The target is a bacterial endonuclease with this sequence: MKKLLAASLFFILFSTIADIRSVHCPLGCASLDIENNDVVFNHTYALSNNPTTKFADWVAYEVNVLNFGDSLGRDWGNDPLIDDEESLEEPDYKGAFKELKTDRGHQAPLASFAGHRSWTELNYLSNITPQKSTLNQGSWVQLESAIRDAVSFRNSLYVITGTLYSEDEKPLPQADETHKIPSAYYKVVYDIKGNSASFIFDQDLPKGAKYCEQKISNKDLNSKISYTMPNFSDSNEIMTRLGC

The starting binder, a 75-residue minibinder, had this sequence: MNLPKTIHFAFDVPGPLTDAERARFRQIGLDAIDAAGLSRDDFTVRVTGTEKIDEDAPGGELYTVVVVTVKLIER

Structure prediction before any mutation:
């Protein structure tokens, strides 16, 4: 009687970093393996907080008409899921406008979530950076408004936005913690199919600058970050949809 | 490999958090470690619940904010 030889099964195991998918980043967030970062999947957004810079490296969110509503105010607060020494607190911003001409700039925008019962999460200081008023009140808010105008019922857009640190900025004048102010911001706007438009905003961008002129390719954006983004496709349709 | 310090997930569930739901949320934390390509041996998983009233609902519905915390073990 001839014994059957057991076949050796070789499984090729690919060691890849698997992505967590959520409603905030349905095609995956940016990388979760940034050393010492605190990752928070909140009700309204996800973020990765950098304890060295004291700001989120990236924030991911959905822009959905069902979350729109009337503004409820800006009561700034500490993020309850991040240790106090790992992000800045409200007193750290004292004197920021006088000395730096910065606002408390939202990464995920309050206006996109004012109708959500967890809207107070948008005013967590983990979602805030010192952002020049000329940028925050200029191209930054204009793109955020264009994104809200571009969505409709069951036709959401999604955003990953983040901070870039290419040079030393003058620090907050009254912060008692070591921190590093972003020198630029990026914003990737994408649909559920991964068609995208990417933008980069220098911190010193003039108030009159047009957000359509801040377009950057996904390839060039990826060269400016040290972590991984989902594989988006640069799309003229998304640009047109945003009023470009 | 770079290791995050924490990963937190916030959820809402209707009513108080049951023991069965707590166990399932803990499993979601373990599955998230796997999905992130991390090792379960490097992290603890905790589930906490905070009860709240949805005052916008008729009659003020009770719900629980559940936080799943995945935390790097200090060595």
């Amino acid at each position: 009687m001839k014994k059957l030889l057991a076949a050796s099964l070789f499984f090729i195991l690919f060691s890849t970093i698997a992505d967590i998918r959520s409603v905030h980043c349905p095609l995956g967030c940016a990388s979760l393996d940034i050393e010492n970062n605190d990752v928070v999947f909140n009700h309204t957004y996800a973020l990765s907080n950098n304890p060295t810079t004291k700001f989120a490296d990236w924030v991911a969110y959905e822009v959905n008409v069902l979350n729109f509503g009337d503004s409820l105010g800006r009561d700034w607060g500490n993020d309850p899921l991040i240790d106090d020494e790992e992000s800045l607190e409200e007193p750290d911003y004292k004197g920021a406008f006088k000395e730096l001409k910065t606002d408390r700039g939202h990464q995920a925008p309050l206006a996109s979530f004012a109708g959500h019962r967890s809207w107070t999460e948008l005013n967590y200081l983990s979602n805030i950076t010192p952002q020049k008023s000329t940028l925050n009140q200029g191209s930054w808010v204009q793109l955020e408004s264009a994104i809200r105008d571009a969505v409709s019922f069951r036709n959401s857009l999604y955003v990953i936005t983040g901070t870039l640190y290419s040079e030393d900025e003058k620090p907050l004048p009254q912060a008692d913690e070591t921190h590093k102010i972003p020198s630029a911001y990026y914003k990737v706007v994408y649909d559920i199919k991964g068609n995208s438009a990417s933008f980069i905003f220098d911190q010193d961008l003039p108030k009159g600058a047009k957000y359509c002129e801040q377009k950057i390719s996904n390839k060039d954006l990826n060269s400016k970050i040290s972590y991984t983004m989902p594989n988006f496709s640069d799309s003229n349709e998304i640009m047109t949809r945003l009023g470009c | 490999m770079n290791l995050p310090k924490t990963i937190h997930f916030a959820f809402d569930v209707p009513g108080p958090l049951t023991d069965a739901e707590r166990a399932r949320f803990r499993q979601i934390g373990l599955d998230a470690i796997d999905a992130a390509g991390l090792s379960r041996d490097d992290f603890t998983v905790r589930v906490t619940g905070t009860e709240k009233i949805d005052e916008d609902a008729p009659g003020g519905e009770l719900y629980t904010v559940v936080v799943v915390t995945v935390k790097l073990i200090e060595r």

All structures and effects on binding described here were computed, not measured.

## Design 1: Ile28 to Phe

Ile28, in the binder's first helix, had no consistent contact with the target. Changing it to Phe was favored by the calculation, and this design replaced the starting binder as the reference, the basis for further changes and comparisons. Phe28 made no consistent contact either, so the interface did not explain the gain.

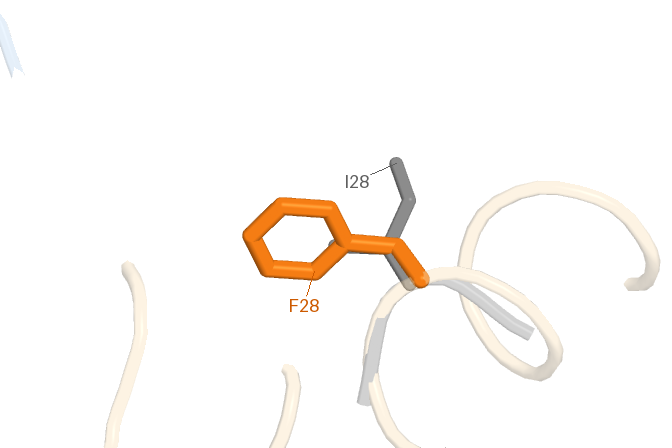
Binder Ile28 to Phe, with the old side chain gray and the new one orange; target residues, blue in the close-ups, are too distant to appear here. Only one of the repeated predictions is pictured each time, with dashes for its possible hydrogen bonds; the discussion ignores those that don't recur across predictions.

## Design 2: Thr6 to Lys

Thr6, in the binder's first strand, hydrogen-bonded to target Asp38 and paired its backbone with that of target Val39. Lys in its place was expected to hurt binding, and Thr stayed. Lys6 kept the backbone pairing and formed salt bridges with target Asp38 and Asp83. Complementary charge was apparently not enough: a short hydroxyl side chain may suit this spot better than a long, flexible one.

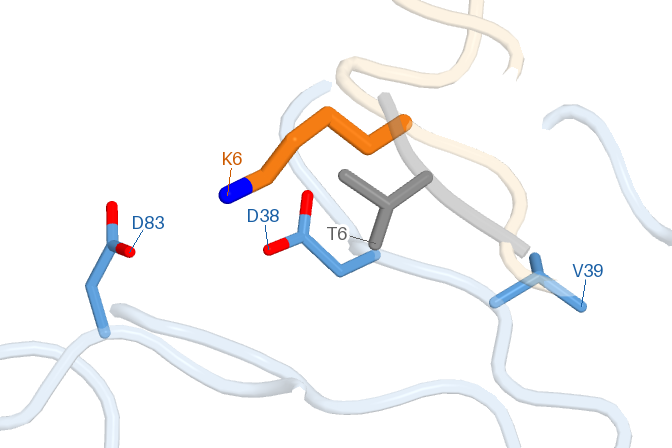
Binder Thr6 to Lys, with target Asp38, Val39 and Asp83.

## Design 3: Leu38 to Phe

The binder's loop residue Leu38 only grazed target Asp33. The calculation favored Phe here, and the change joined Phe28 in the reference. The ring lay against target Leu32 and Asp33, while binder Pro4 lost its contact with Asp33. The larger, flatter side chain probably covered surface that Leu could hardly reach.

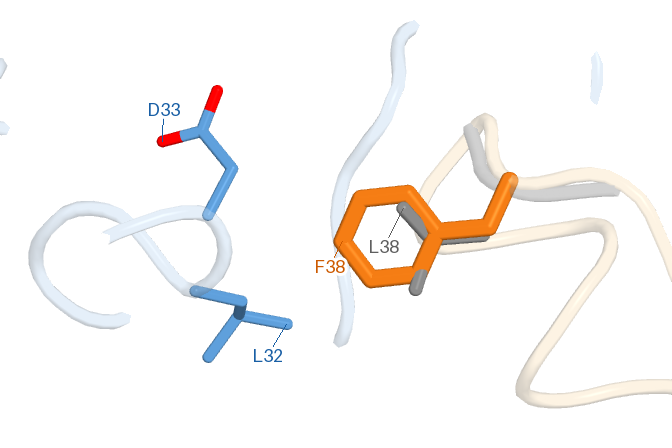
Binder Leu38 to Phe beside target Leu32 and Asp33, with the old binder superimposed on the new pose.

## Design 4: Ala35 to Thr

Ala35, in the binder's first helix, made slight contact with target Asp19 and Ile20. Replacing it with Thr left predicted binding about the same, so the reference stood. Thr35 rested against target Ile20, but this modest addition seemed to count for little.

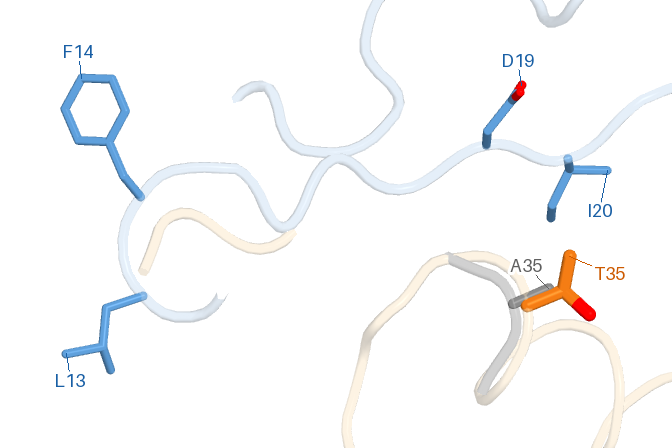
Binder Ala35 to Thr, with target Leu13, Phe14, Asp19 and Ile20.

## Design 5: Asn2 to Arg

Asn2, in the binder's N-terminal loop, lay against target Glu35. Arg was expected neither to help nor to hurt and was not kept. It hydrogen-bonded to the backbone of target Asp33 instead, and binder Lys5 gained a salt bridge with target Asp38. The gains may simply have balanced the lost contact.

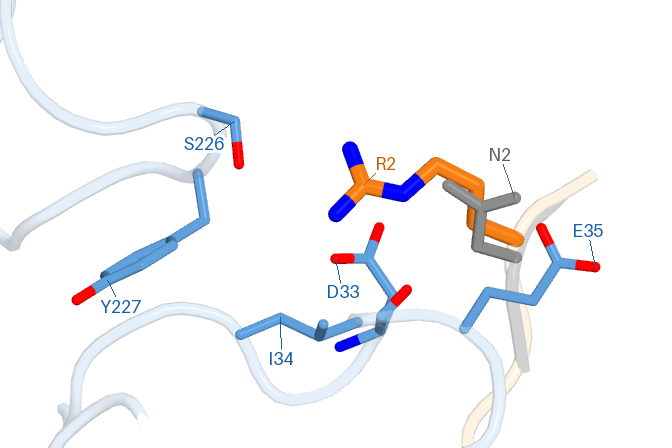
Binder Asn2 to Arg, with target Asp33, Ile34, Glu35, Ser226 and Tyr227.

## Design 6: Ala10 to Val

In the binder's first strand, Ala10 met the target only through backbone hydrogen bonding with Phe41. The change to Val was expected to help, and this design became the reference. Val10 preserved the pairing and added packing against target Phe41, Asn42 and His43, while binder Phe28 gained contact with target Leu13. Val suits a β-strand and offers more nonpolar surface than Ala, and both properties may have contributed.

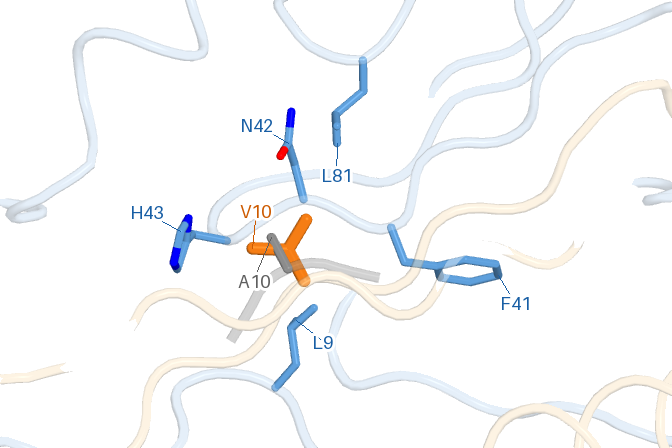
Binder Ala10 to Val, with target Leu9, Phe41, Asn42, His43 and Leu81.

## Design 7: Glu61 to Trp

Glu61, in the binder's third strand, just brushed target Leu5. The calculation was indifferent to Trp at this position, and Glu remained. Trp61 made only glancing contact with target Arg117, suggesting that its large ring found little to settle against.

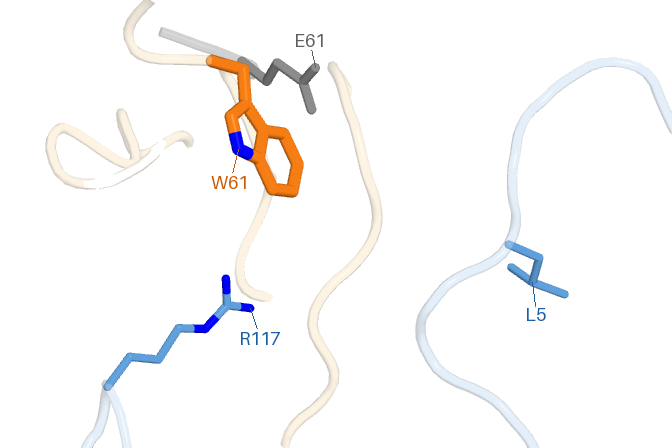
Binder Glu61 to Trp, with target Leu5 and Arg117.

## Design 8: Val10 to Tyr

The reference's Val10 paired with the backbone of target Phe41 and touched that residue, Asn42 and His43. Tyr was neither favored nor disfavored, so Val was retained. Tyr10 kept the pairing and the contacts with Asn42 and His43, but traded packing against target Phe41 for Val40 and Leu81. Binder Asn2 also lost touch with target Glu35. Position 10 seemed to benefit from more bulk than Ala without demanding one particular shape.

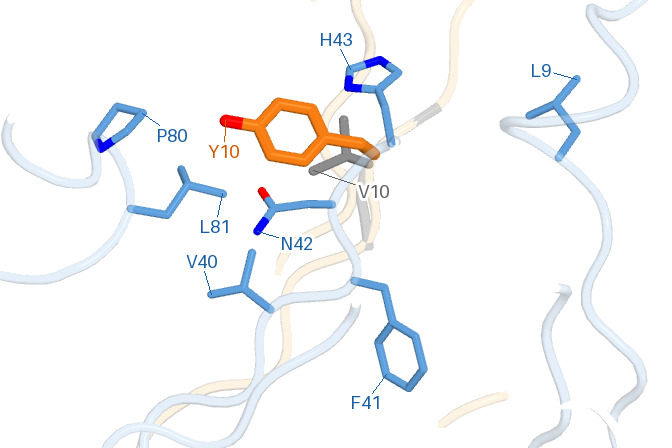
Binder Val10 to Tyr, with target residues including Val40, Phe41, Asn42, His43 and Leu81.

## Design 9: Thr6 to Ser

Binder Thr6, hydrogen-bonded to target Asp38 and to the backbone of Val39, was changed to Ser. No appreciable effect on binding was expected, and the reference kept Thr. Ser6 made the same hydrogen bonds, and binder Lys5 came to rest against target Asp38. Together with the Lys result, this suggested that the hydroxyl mattered more than the methyl group of Thr.

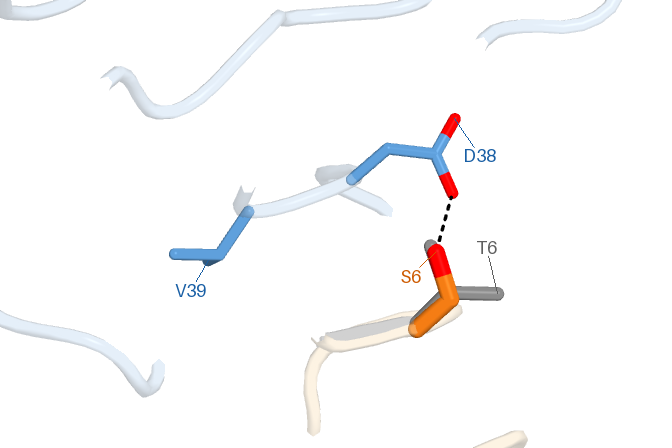
Binder Thr6 to Ser, with target Asp38 and Val39.

## Design 10: Phe9 to Val

Phe9 extended from the binder's first strand onto a hydrophobic patch formed by target Phe11, Ile20 and Phe41. The change to Val was disfavored by the calculation and dropped. Val9 still met the target's aromatic rings but no longer reached Ile20. In the binder's helix, Ala36 picked up contact with Ile20, while Ala35 lost target Leu13. Val was probably too short to fill the patch.

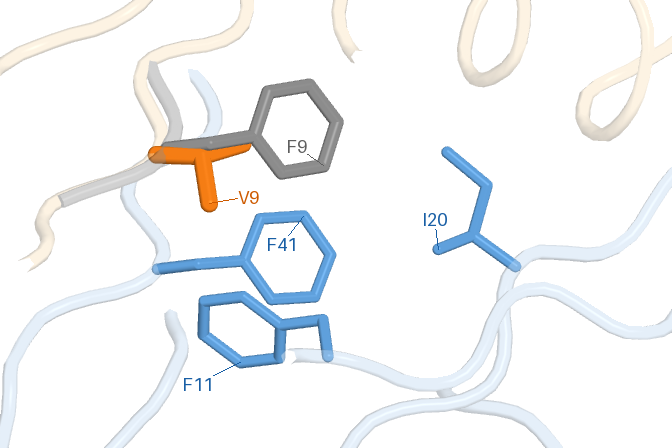
Binder Phe9 to Val, with target Phe11, Ile20 and Phe41.

## Design 11: Phe11 to Ala

The binder's Phe11, farther along the first strand, touched the target residue that is also numbered Phe11. With Ala there, predicted binding hardly moved, and the reference was unchanged. Ala11 had no lasting target contact; binder Phe9 and Phe28 also lost target Phe11, and binder Ala35 lost target Leu13. These contacts apparently contributed little, a reminder that a visible contact need not be an important one.

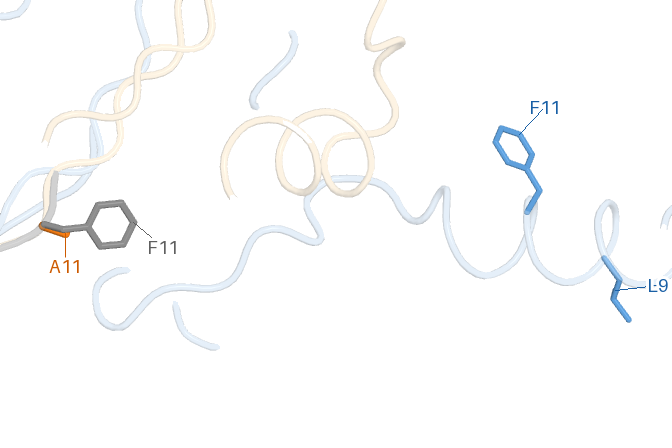
Binder Phe11 to Ala, with target Leu9 and Phe11.

## Design 12: Ile7 to Val

Ile7, in the binder's first strand, sat against target Val39 and Phe41. Shortening it to Val was expected to hurt, so Ile stayed. Val7 touched the same residues, but the binder shifted on the target. Binder Pro4, Thr6 and Val65 gained packing with target Val39, Asp38 and His43, respectively. Meanwhile, binder Asn2 lost target Glu35, and target Asn36 lost both its backbone pairing with binder Leu3 and its contact with binder Lys5. The extra carbon of Ile may have helped seat the strand so that the preceding loop could engage.

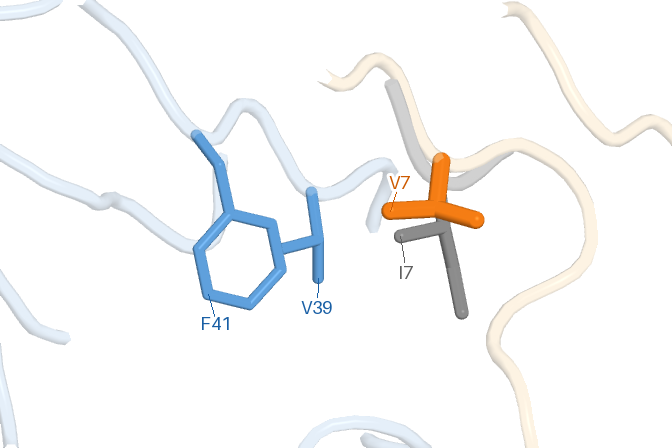
Binder Ile7 to Val, with target Val39 and Phe41.

## Design 13: His8 to Leu

His8, in the same binder strand, paired with the backbones of target Val39 and Phe41, touched Val40 and Leu81, and hydrogen-bonded to the Leu81 backbone. The calculation disfavored Leu, which was not carried forward. Leu8 retained the strand pairing and touched target Leu81, but lost the side-chain hydrogen bond and the Val40 contact. Binder Phe9, Phe11 and Phe28 all parted from target Phe11, while binder Ala36 gained target Ile20. Since similar losses at target Phe11 were tolerated in design 11, the likelier cause was local: His can both pack and hydrogen-bond, whereas the Leu side chain can only pack.

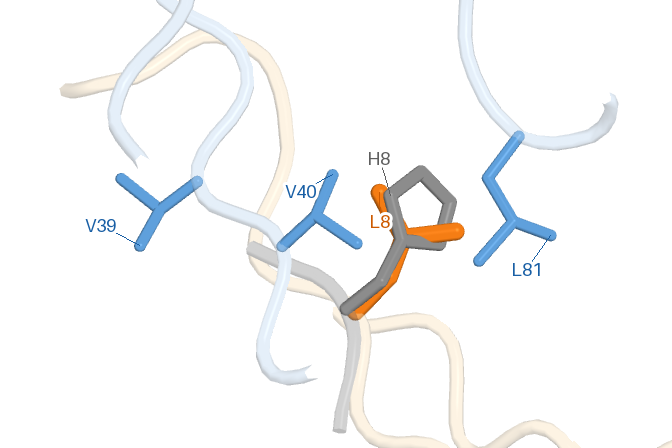
Binder His8 to Leu, with target Val39, Val40 and Leu81.

## Design 14: Asn2 to Asp

Binder Asn2, the loop residue resting on target Glu35, was changed to Asp. The calculation showed no real preference, and Asn remained. Asp2 placed its negative charge near that of Glu35, perhaps at little cost because a chain end can move and water can screen the repulsion. Neither charge tried here had made a difference.

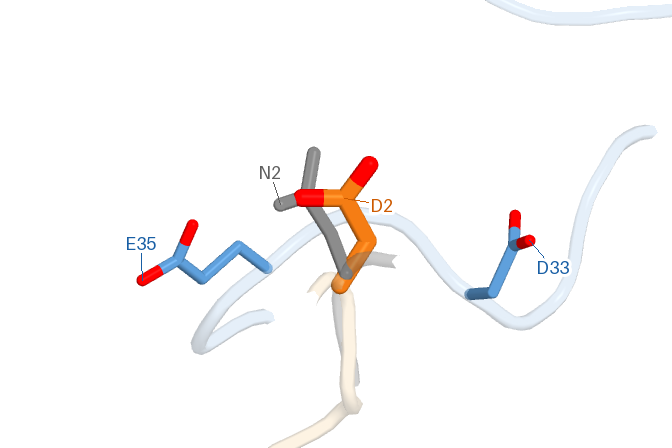
Binder Asn2 to Asp, with target Asp33 and Glu35.

## Design 15: Pro14 to Ile

Pro14, late in the binder's first strand, had only marginal contact with target Leu5. Ile was expected to be roughly neutral and was not adopted. It made fuller contact with Leu5, but that residue lies in a loop near the target's N-terminus, which may offer little firm support.

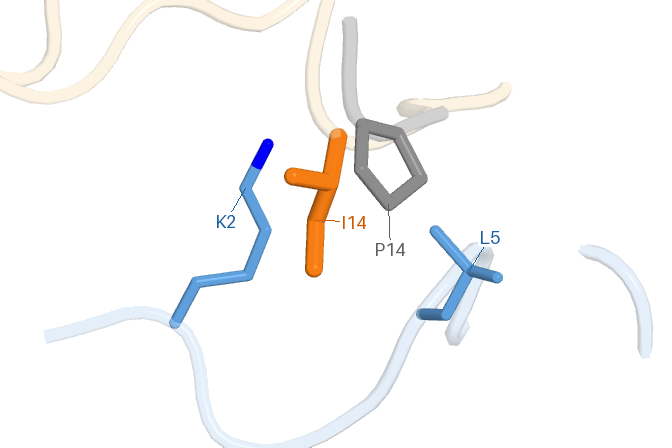
Binder Pro14 to Ile, with target Lys2 and Leu5.

## Design 16: Val70 to Ile

Val70, in the binder's third strand, made no persistent contact with the target. Changing it to Ile left the prediction essentially as it was, and the reference held. Ile70 also stayed clear of the interface, which probably explained why this conservative change mattered so little.

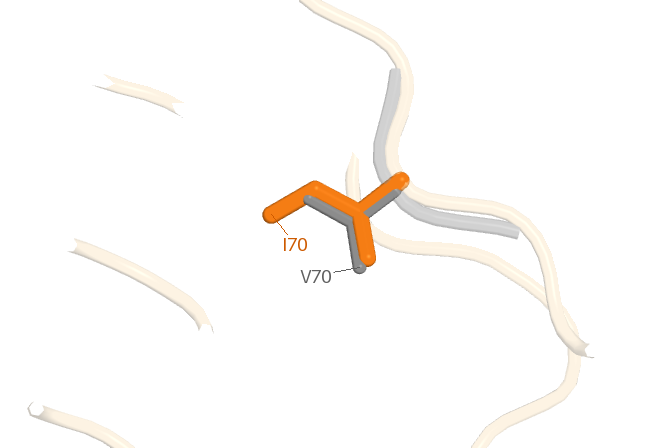
Binder Val70 to Ile, with no target residue near enough to be shown.

## What the predictions favor

The best binder overall was design 6, which combined Ile28 to Phe, Leu38 to Phe and Ala10 to Val. The calculation strongly favored it over the starting binder and modelled its interface with confidence.

Its sequence was: MNLPKTIHFVFDVPGPLTDAERARFRQFGLDAIDAAGFSRDDFTVRVTGTEKIDEDAPGGELYTVVVVTVKLIER

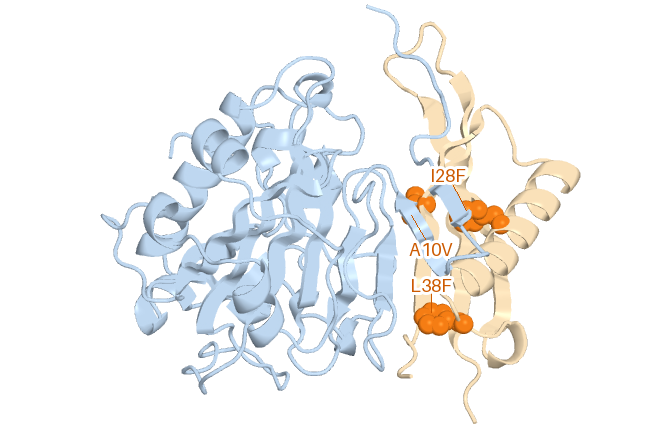
The whole final complex, with the target pale blue, the binder pale orange and the side chains that differ from the start as orange spheres.

Against this target, the predictions favor a binder whose residues 3 to 10 pair, backbone to backbone, with the target stretch from Asn36 to Phe41. Along that binder segment, they favor a small hydroxyl side chain at position 6 for target Asp38, Ile at 7 against target Val39 and Phe41, and His at 8 to pack and hydrogen-bond at target Leu81. They also prefer a large hydrophobic residue such as Phe at 9, reaching target Ile20, and more bulk than Ala at 10, where Val and Tyr fared alike.

Outside that segment, Phe is favored at binder position 38, covering target Leu32 and Asp33, and at 28. In the final model Phe28 touched target Phe11 and Leu13, although its benefit appeared before those contacts did. Salt bridges linked binder Lys5 to target Asp83 and Glu86, binder Asp12 and Asp54 to target Arg117, and binder Asp56 to target Lys3, but no change tested their importance.

The predictions argue against Lys at binder position 6, shrinking 7 or 9 to Val, and replacing His8 with Leu. They were largely indifferent to the changes tried at 2, 11, 14, 35, 61 and 70, even where those changes added a contact.